# Designing a minibinder against a bacterial DUF306 protein

A methionine on a loop stands out at this site on the target, a bacterial DUF306 domain-containing protein. Beside it lie a short strand and a helix that mixes methionines with charged and polar residues. The starting design, a 73-residue minibinder, meets this surface with two helices.

Target sequence: MFKKLMFIAGTLLGLSACQSASLTGGEDLDILGSWHIEAAQGKAVIDYSPAQLVFAEDGALSGNNSCNQFFGQYQLEGQALTLSPAGSTMKACVDALMQQERNVMQAMSQVTQVKLVKGKLLLSDADGETQLVLSKQ

Starting binder sequence: SEDGLYFYLKMLFQNAKVENDEDAEKFVIRAAYTLKQSKNKELRELIEEKLRVLKEKYPEKYEEVEKRLKAEQ

Modelled complex:
């Protein structure tokens, strides 16, 4: 059908520079696994908070927002990150944990970008303001 | 923005399953906290309607928890 265009694109297979670009961040950032939430919107989380984000290979997002477990999807294209919680448990916690739940969920909704800096993930909004700071479990 | 938190809270309260006294207790505690913290009219109306239905279905647990929350204030 468009085999003529595919043959023209075949010459791109000889560009070793494209393979080298993958080492410099042309591909998605590796965020897979479990990450403790250290801070939300510039405020350190409470020391005993179980706050966590989990990024699975299939695009599944899960975690704990300090009070409830939540589930949903994420999308990552390079360093562009979108977090889409879709379901949650319905626990009641002490006020400090429920306040932190509100902060975490608000921060998640504003995330558009991720960077890896000294072993931590910095999740930021479109203005570059850090919304979440994550450390490897 | 506040919009993201509002969508989470709306989802939380819309999708909550209350099938026993324990569920009712958690819902009442969570609802009372959210009503104290949130000014959003649509969210408050949703929570208040859910509480009205819950009170009809779990009247004894509702009253027990309300008394406890007032005593803790």
């Amino acid at each position: 059908m468009f085999k003529k265009l595919m043959f023209i694109a075949g010459t791109l297979l000889g560009l070793s520079a494209c393979q080298s670009a993958s080492l410099t961040g042309g591909e998605d950032l590796d965020i897979l696994g479990s990450w403790h939430i250290e801070a939300a919107q510039g405020k350190a989380v409470i020391d005993y908070s179980p706050a966590q984000l989990v990024f699975a290979e299939d695009g599944a997002l899960s975690g704990n927002n300090s009070c409830n477990q939540f589930f949903g999807q994420y999308q990552l294209e390079g360093q562009a990150l979108t977090l889409s919680p879709a379901g949650s448990t319905m626990k009641a916690c002490v006020d400090a944990l429920m306040q932190q739940e509100r902060n975490v969920m608000q921060a998640m909704s504003q995330v558009t970008q991720v960077k890896l800096v000294k072993g931590k993930l910095l999740l930021s909004d479109a203005d570059g303001e850090t919304q979440l700071v994550l450390s490897k479990q | 923005s506040e919009d993201g938190l509002y969508f989470y809270l709306k989802m939380l309260f819309q999708n909550a399953k209350v099938e026993n006294d324990e569920d009712a207790e958690k819902f009442v505690i969570r609802a009372a906290y959210t009503l104290k913290q949130s000014k959003n009219k649509e969210l408050r109306e949703l929570i208040e309607e859910k509480l009205r239905v819950l009170k009809e279905k779990y009247p004894e647990k509702y009253e027990e928890v309300e008394k406890r929350l007032k005593a803790e204030q």

All structures and binding outcomes here come from computation, and none has been measured. Each mutant is compared with the reference, the best design up to that point.

## 1. Arginine at position 33

With arginine in place of Tyr33, on the binder's second helix, predicted affinity is far lower. The tyrosine lies against the target's Asp95 and Met98 and hydrogen-bonds to Gln99. The mutant cannot be placed reliably, which suggests that a flexible, charged chain is a poor substitute for the ring.

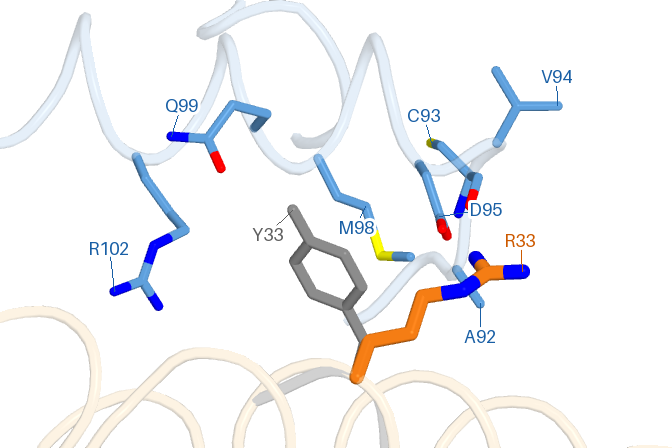
Arginine in place of Tyr33, overlaid on the earlier pose near Asp95, Met98 and Gln99, with the old side chain gray, the new one orange and target residues blue. In every panel, a dashed line is a polar contact in that particular model; the text follows the consensus of the predictions, so the two can differ.

## 2. Asparagine at position 5

Asparagine in place of Leu5, on the binder's first helix, makes a much poorer predicted binder. Leucine rests against the target's Arg102 and Gln106, whose long side chains offer nonpolar surface despite their polar tips. No dependable pose emerges with asparagine, which is probably too polar to cover that surface.

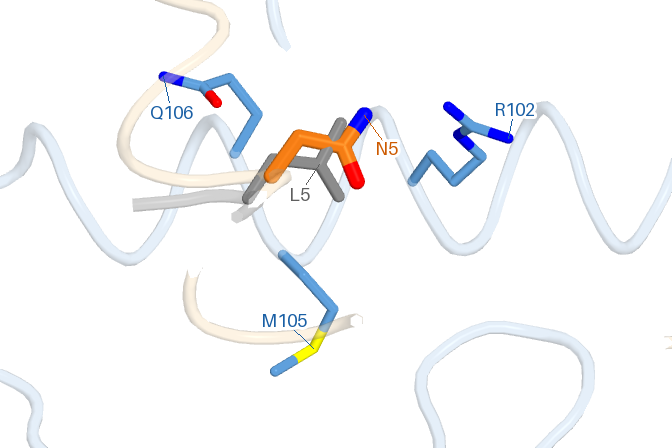
Asparagine in place of Leu5, near the target's Arg102, Met105 and Gln106.

## 3. Aspartate at position 8

The mutant with aspartate in place of Tyr8 is predicted to bind far worse. From the first helix, tyrosine hydrogen-bonds to the target's Asn65 and Glu101 and packs against Glu101 and Met105. The new pose is uncertain, but aspartate lacks that reach and would bring negative charge toward Glu101.

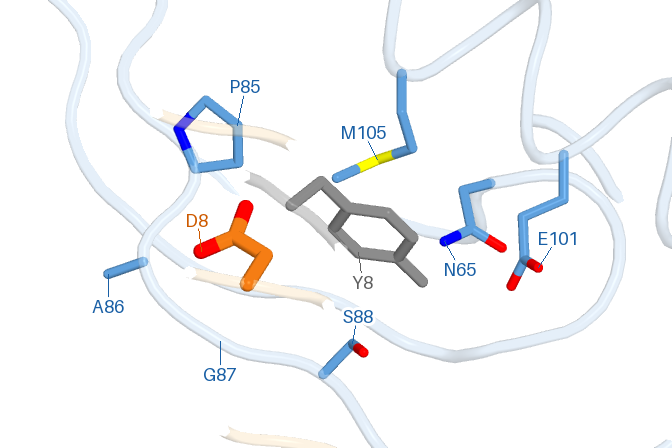
Aspartate in place of Tyr8, near the target's Asn65, Glu101 and Met105.

## 4. Asparagine at position 30

Asparagine in place of Arg30, on the second helix, gives a better predicted binder. Like arginine, it contacts the target's Met90 and hydrogen-bonds to the backbone of Lys91, but it gives up the Met98 contact and the salt bridge to Glu101.

Nearby, the binder's Tyr33 trades its hydrogen bond to the Gln99 backbone for packing against Gln99 and Arg102, and its Thr34 gains a hydrogen bond to Arg102. Removing the bulky arginine may let this helix settle more comfortably. This mutant becomes the reference.

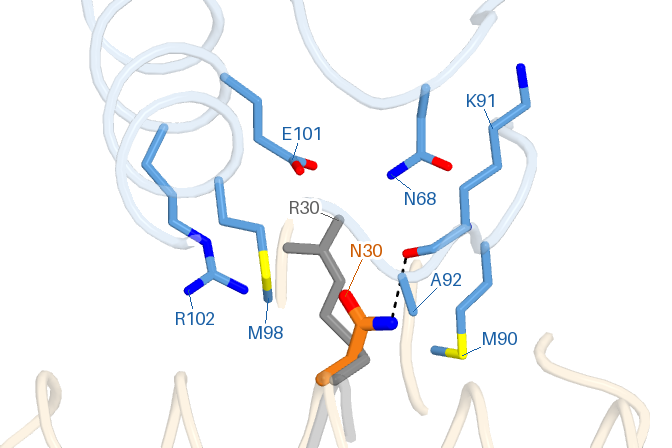
Asparagine in place of Arg30, near the target's Met90, Lys91, Met98 and Glu101.

## 5. Isoleucine at position 4

Isoleucine in place of Gly4 sharply lowers predicted affinity. This first-helix glycine only grazes the target's Ser109, and the mutant finds no convincing pose. A branched side chain may not fit where glycine allows a close approach.

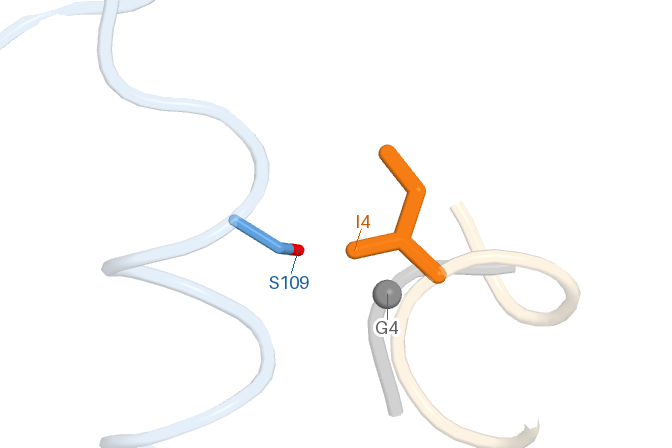
Isoleucine in place of Gly4, near the target's Ser109.

## 6. Tyrosine at position 5

Predicted binding is far worse with tyrosine in place of Leu5. The leucine's packing against the target's Arg102 and Gln106 gives way to an unresolved arrangement. Since both asparagine and a large ring fare badly, shape probably matters here along with nonpolar character.

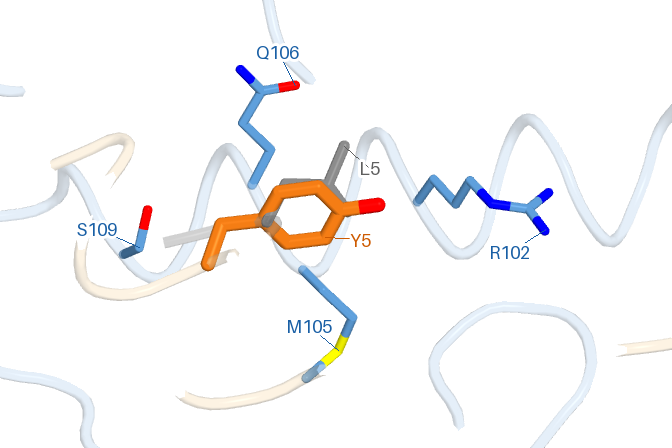
Tyrosine in place of Leu5, near the target's Arg102, Met105 and Gln106.

## 7. Threonine at position 8

With threonine in place of Tyr8, the design is a much poorer predicted binder. In this reference, tyrosine hydrogen-bonds to the target's Asn65, Ser88 and Glu101 and lies against Ser88 and Met105. The mutant's placement is unreliable. Threonine retains a hydroxyl, but is presumably too short to deliver it to those partners.

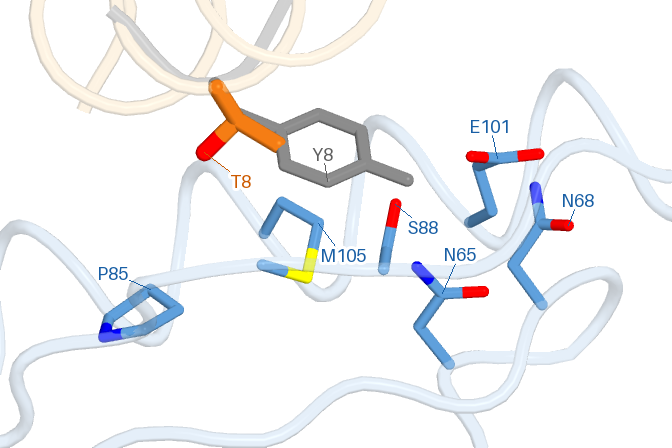
Threonine in place of Tyr8, overlaid on the earlier pose near the target's Asn65, Ser88, Glu101 and Met105.

## 8. Aspartate at position 30

Aspartate in place of Asn30 is predicted to bind far worse. Asparagine touches the target's Met90 and hydrogen-bonds to the Lys91 backbone, while the mutant has no trustworthy pose. The two side chains are nearly the same size, so the likely causes are the loss of a hydrogen-bond donor and a negative charge near the target's Glu101.

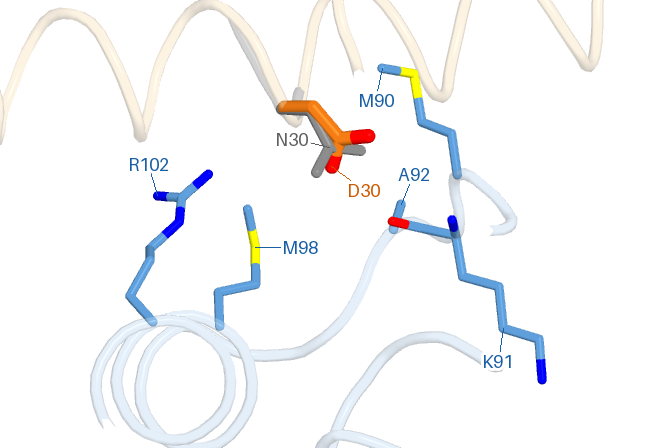
Aspartate in place of Asn30, overlaid on the earlier pose near the target's Met90, Lys91 and Met98.

## 9. Phenylalanine at position 33

Predicted affinity is higher with phenylalanine in place of Tyr33. The ring still lies against the target's Asp95, Met98, Gln99 and Arg102. Tyrosine's hydrogen bond to Gln99 disappears and the binder's Gln37 forms one instead, while the binder's Lys36 loses its salt bridge to Asp95. The ring therefore seems to be what counts, and the hydroxyl is dispensable. The reference now carries Asn30 and Phe33.

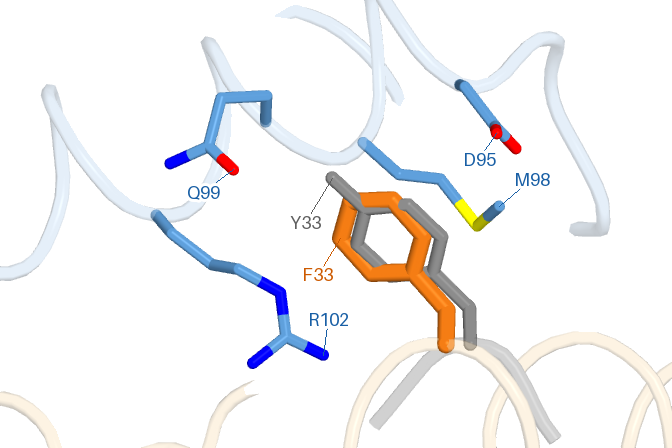
Phenylalanine in place of Tyr33, near the target's Asp95, Met98, Gln99 and Arg102.

## 10. Methionine at position 33

Methionine in place of Phe33 yields a far poorer predicted binder. Phenylalanine covers the target's Asp95, Met98, Gln99 and Arg102, whereas the mutant settles into no clear pose. Methionine is also hydrophobic, so a broad, rigid face appears to be the missing feature.

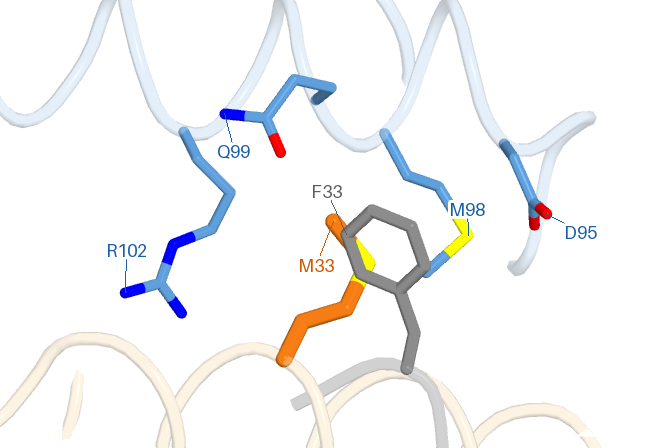
Methionine in place of Phe33, near the target's Asp95, Met98, Gln99 and Arg102.

## 11. Glutamine at position 4

With glutamine in place of Gly4, predicted affinity is much lower. Where glycine hardly reaches the target's Ser109, glutamine packs against it and hydrogen-bonds to the backbone of Leu83. However, the binder shifts: its Leu5 leaves Arg102, and its Met11 leaves Ala86 and Gly87. Making room for the side chain apparently costs more than the new contacts return.

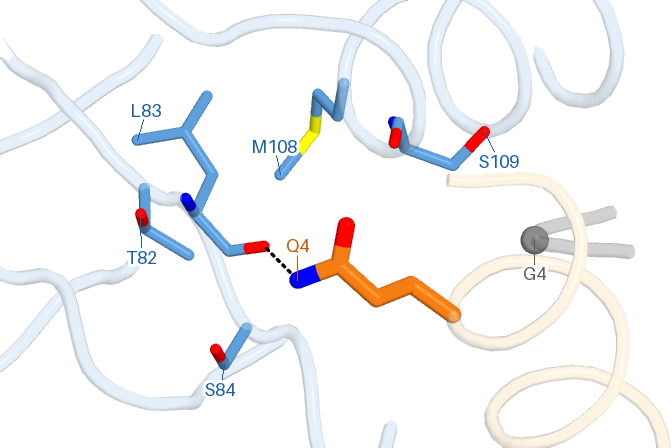
Glutamine in place of Gly4, near the target's Leu83 and Ser109.

## 12. Histidine at position 26

Histidine in place of Lys26, on the second helix, leaves predicted affinity about the same. It keeps lysine's contact with the target's Ala92 and adds Lys91. Elsewhere, the binder's Tyr8 exchanges packing on Glu101 for packing on Ser88. These changes seem to have little net effect, and the reference retains Lys26.

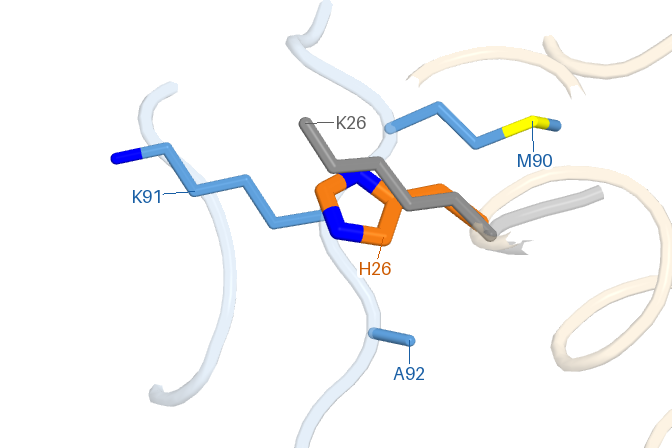
Histidine in place of Lys26, near the target's Met90, Lys91 and Ala92.

## 13. Lysine at position 30

The mutant with lysine in place of Asn30 is predicted to bind better. It loses the hydrogen bond to the target's Lys91 backbone, but extends its packing from Met90 to Ala92 and Met98 and restores the salt bridge to Glu101. The target's Arg102 also changes binder partners, from Leu9 and Thr34 to Gln37 and Ser38.

The original arginine also paired with Glu101, so charge alone cannot explain the gain. Lysine's slimmer tip may fit the space more easily. Lys30 joins Phe33 in the new reference.

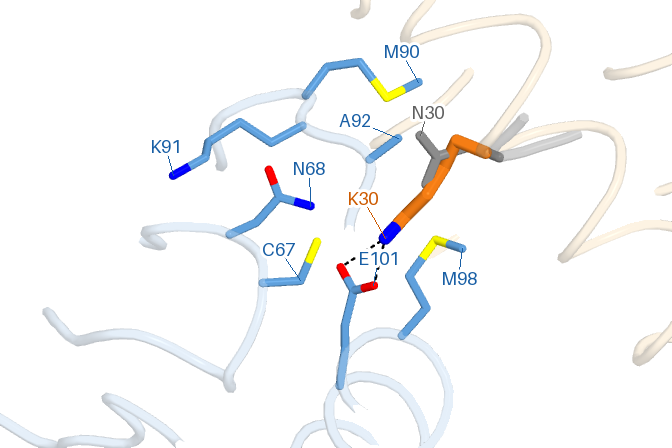
Lysine in place of Asn30, near the target's Met90, Ala92, Met98 and Glu101.

## 14. Aspartate at position 33

Aspartate in place of Phe33 makes predicted binding far worse. It still touches the target's Met98 and forms a salt bridge with Arg102, but it loses the ring's packing on Asp95 and Gln99 and puts a like charge beside Asp95. The binder's Ser38 also loses its hydrogen bond to Arg102. The salt bridge seems unable to offset the repulsion and the missing ring.

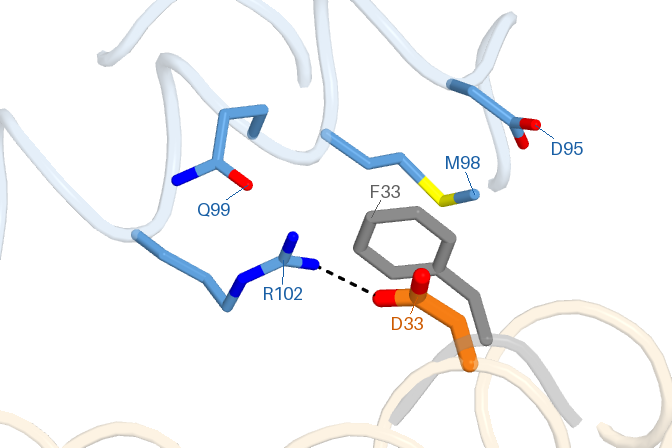
Aspartate in place of Phe33, near the target's Asp95, Met98, Gln99 and Arg102.

## 15. Histidine at position 4

Histidine in place of Gly4 produces a much poorer predicted binder. Glycine sits just within reach of the target's Ser109, and the mutant's position is in doubt. Nonpolar, polar and aromatic replacements all fare badly, which points to a lack of room.

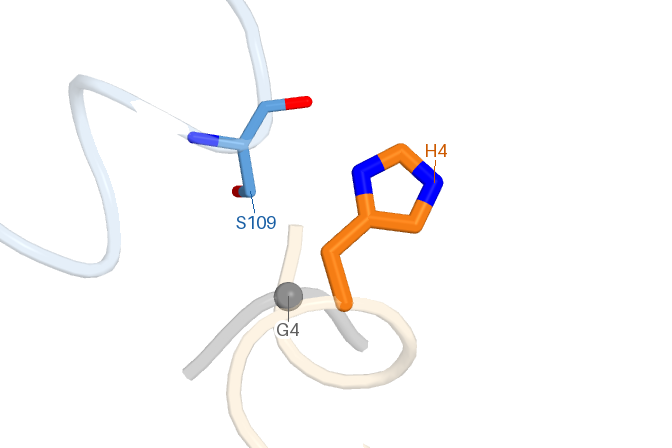
Histidine in place of Gly4, near the target's Ser109.

## 16. Methionine at position 33, with Lys30

Methionine in place of Phe33, now alongside Lys30, gives far lower predicted affinity. The ring contacts the target's Asp95, Met98 and Gln99, and without it there is again no credible pose. The apparent need for an aromatic residue holds with either asparagine or lysine at position 30.

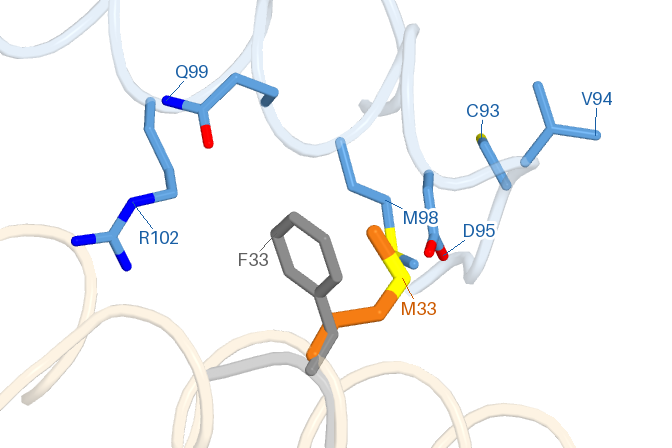
Methionine in place of Phe33, overlaid on the earlier pose near the target's Asp95, Met98 and Gln99.

## 17. Methionine at position 5

With methionine in place of Leu5, the mutant is predicted to bind far worse. Both side chains lie against the target's Arg102 and Gln106, so the contacts do not explain the loss. Leucine's compact, branched shape may simply fit better.

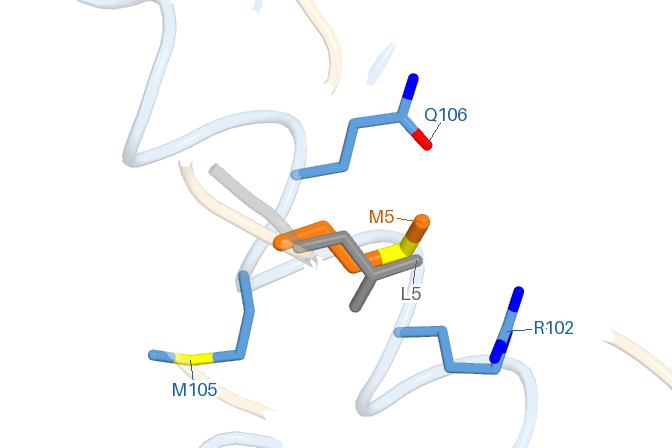
Methionine in place of Leu5, near the target's Arg102, Met105 and Gln106.

## The best design

The best design has lysine in place of Arg30 and phenylalanine in place of Tyr33. It is a far better predicted binder than the start, and its interface is modelled with confidence.

Final binder sequence: SEDGLYFYLKMLFQNAKVENDEDAEKFVIKAAFTLKQSKNKELRELIEEKLRVLKEKYPEKYEEVEKRLKAEQ

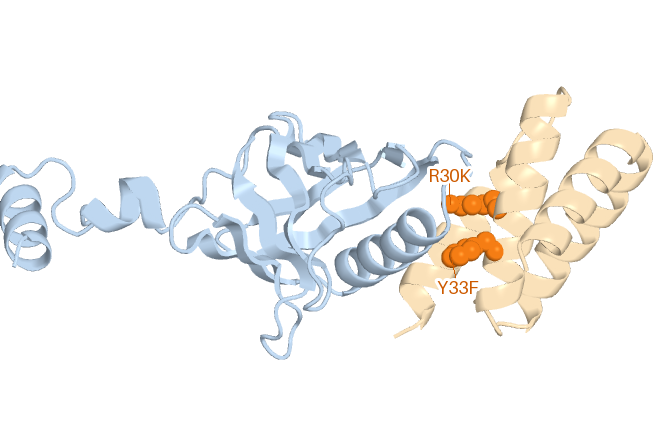
The final complex, with the target pale blue, the binder pale orange and the side chains that differ from the start as orange spheres.

## What this target wants

The predictions favor a nonpolar cradle for the target's Met90, formed by the binder's Leu12, Phe13, Ala16 and Phe27. On either side, the binder's Met11 covers Ala86 and Gly87, and its Ile29 covers Ala92. None of these positions is varied here, so their importance is inferred from structure alone.

On the binder's second helix, the predictions favor lysine at position 30, running past the target's methionines to Glu101, and an aromatic ring at 33, preferably phenylalanine, over Asp95, Met98 and Gln99. On the first helix they favor glycine at 4, leucine at 5 against Arg102 and Gln106, and tyrosine at 8, which spans Asn65, Glu101 and Met105.

They disfavor bulk at position 4, short side chains at 8, nonaromatic residues at 33, and even the conservative methionine at 5. Negative charge at 8, 30 or 33, near the target's Glu101 and Asp95, is also best avoided.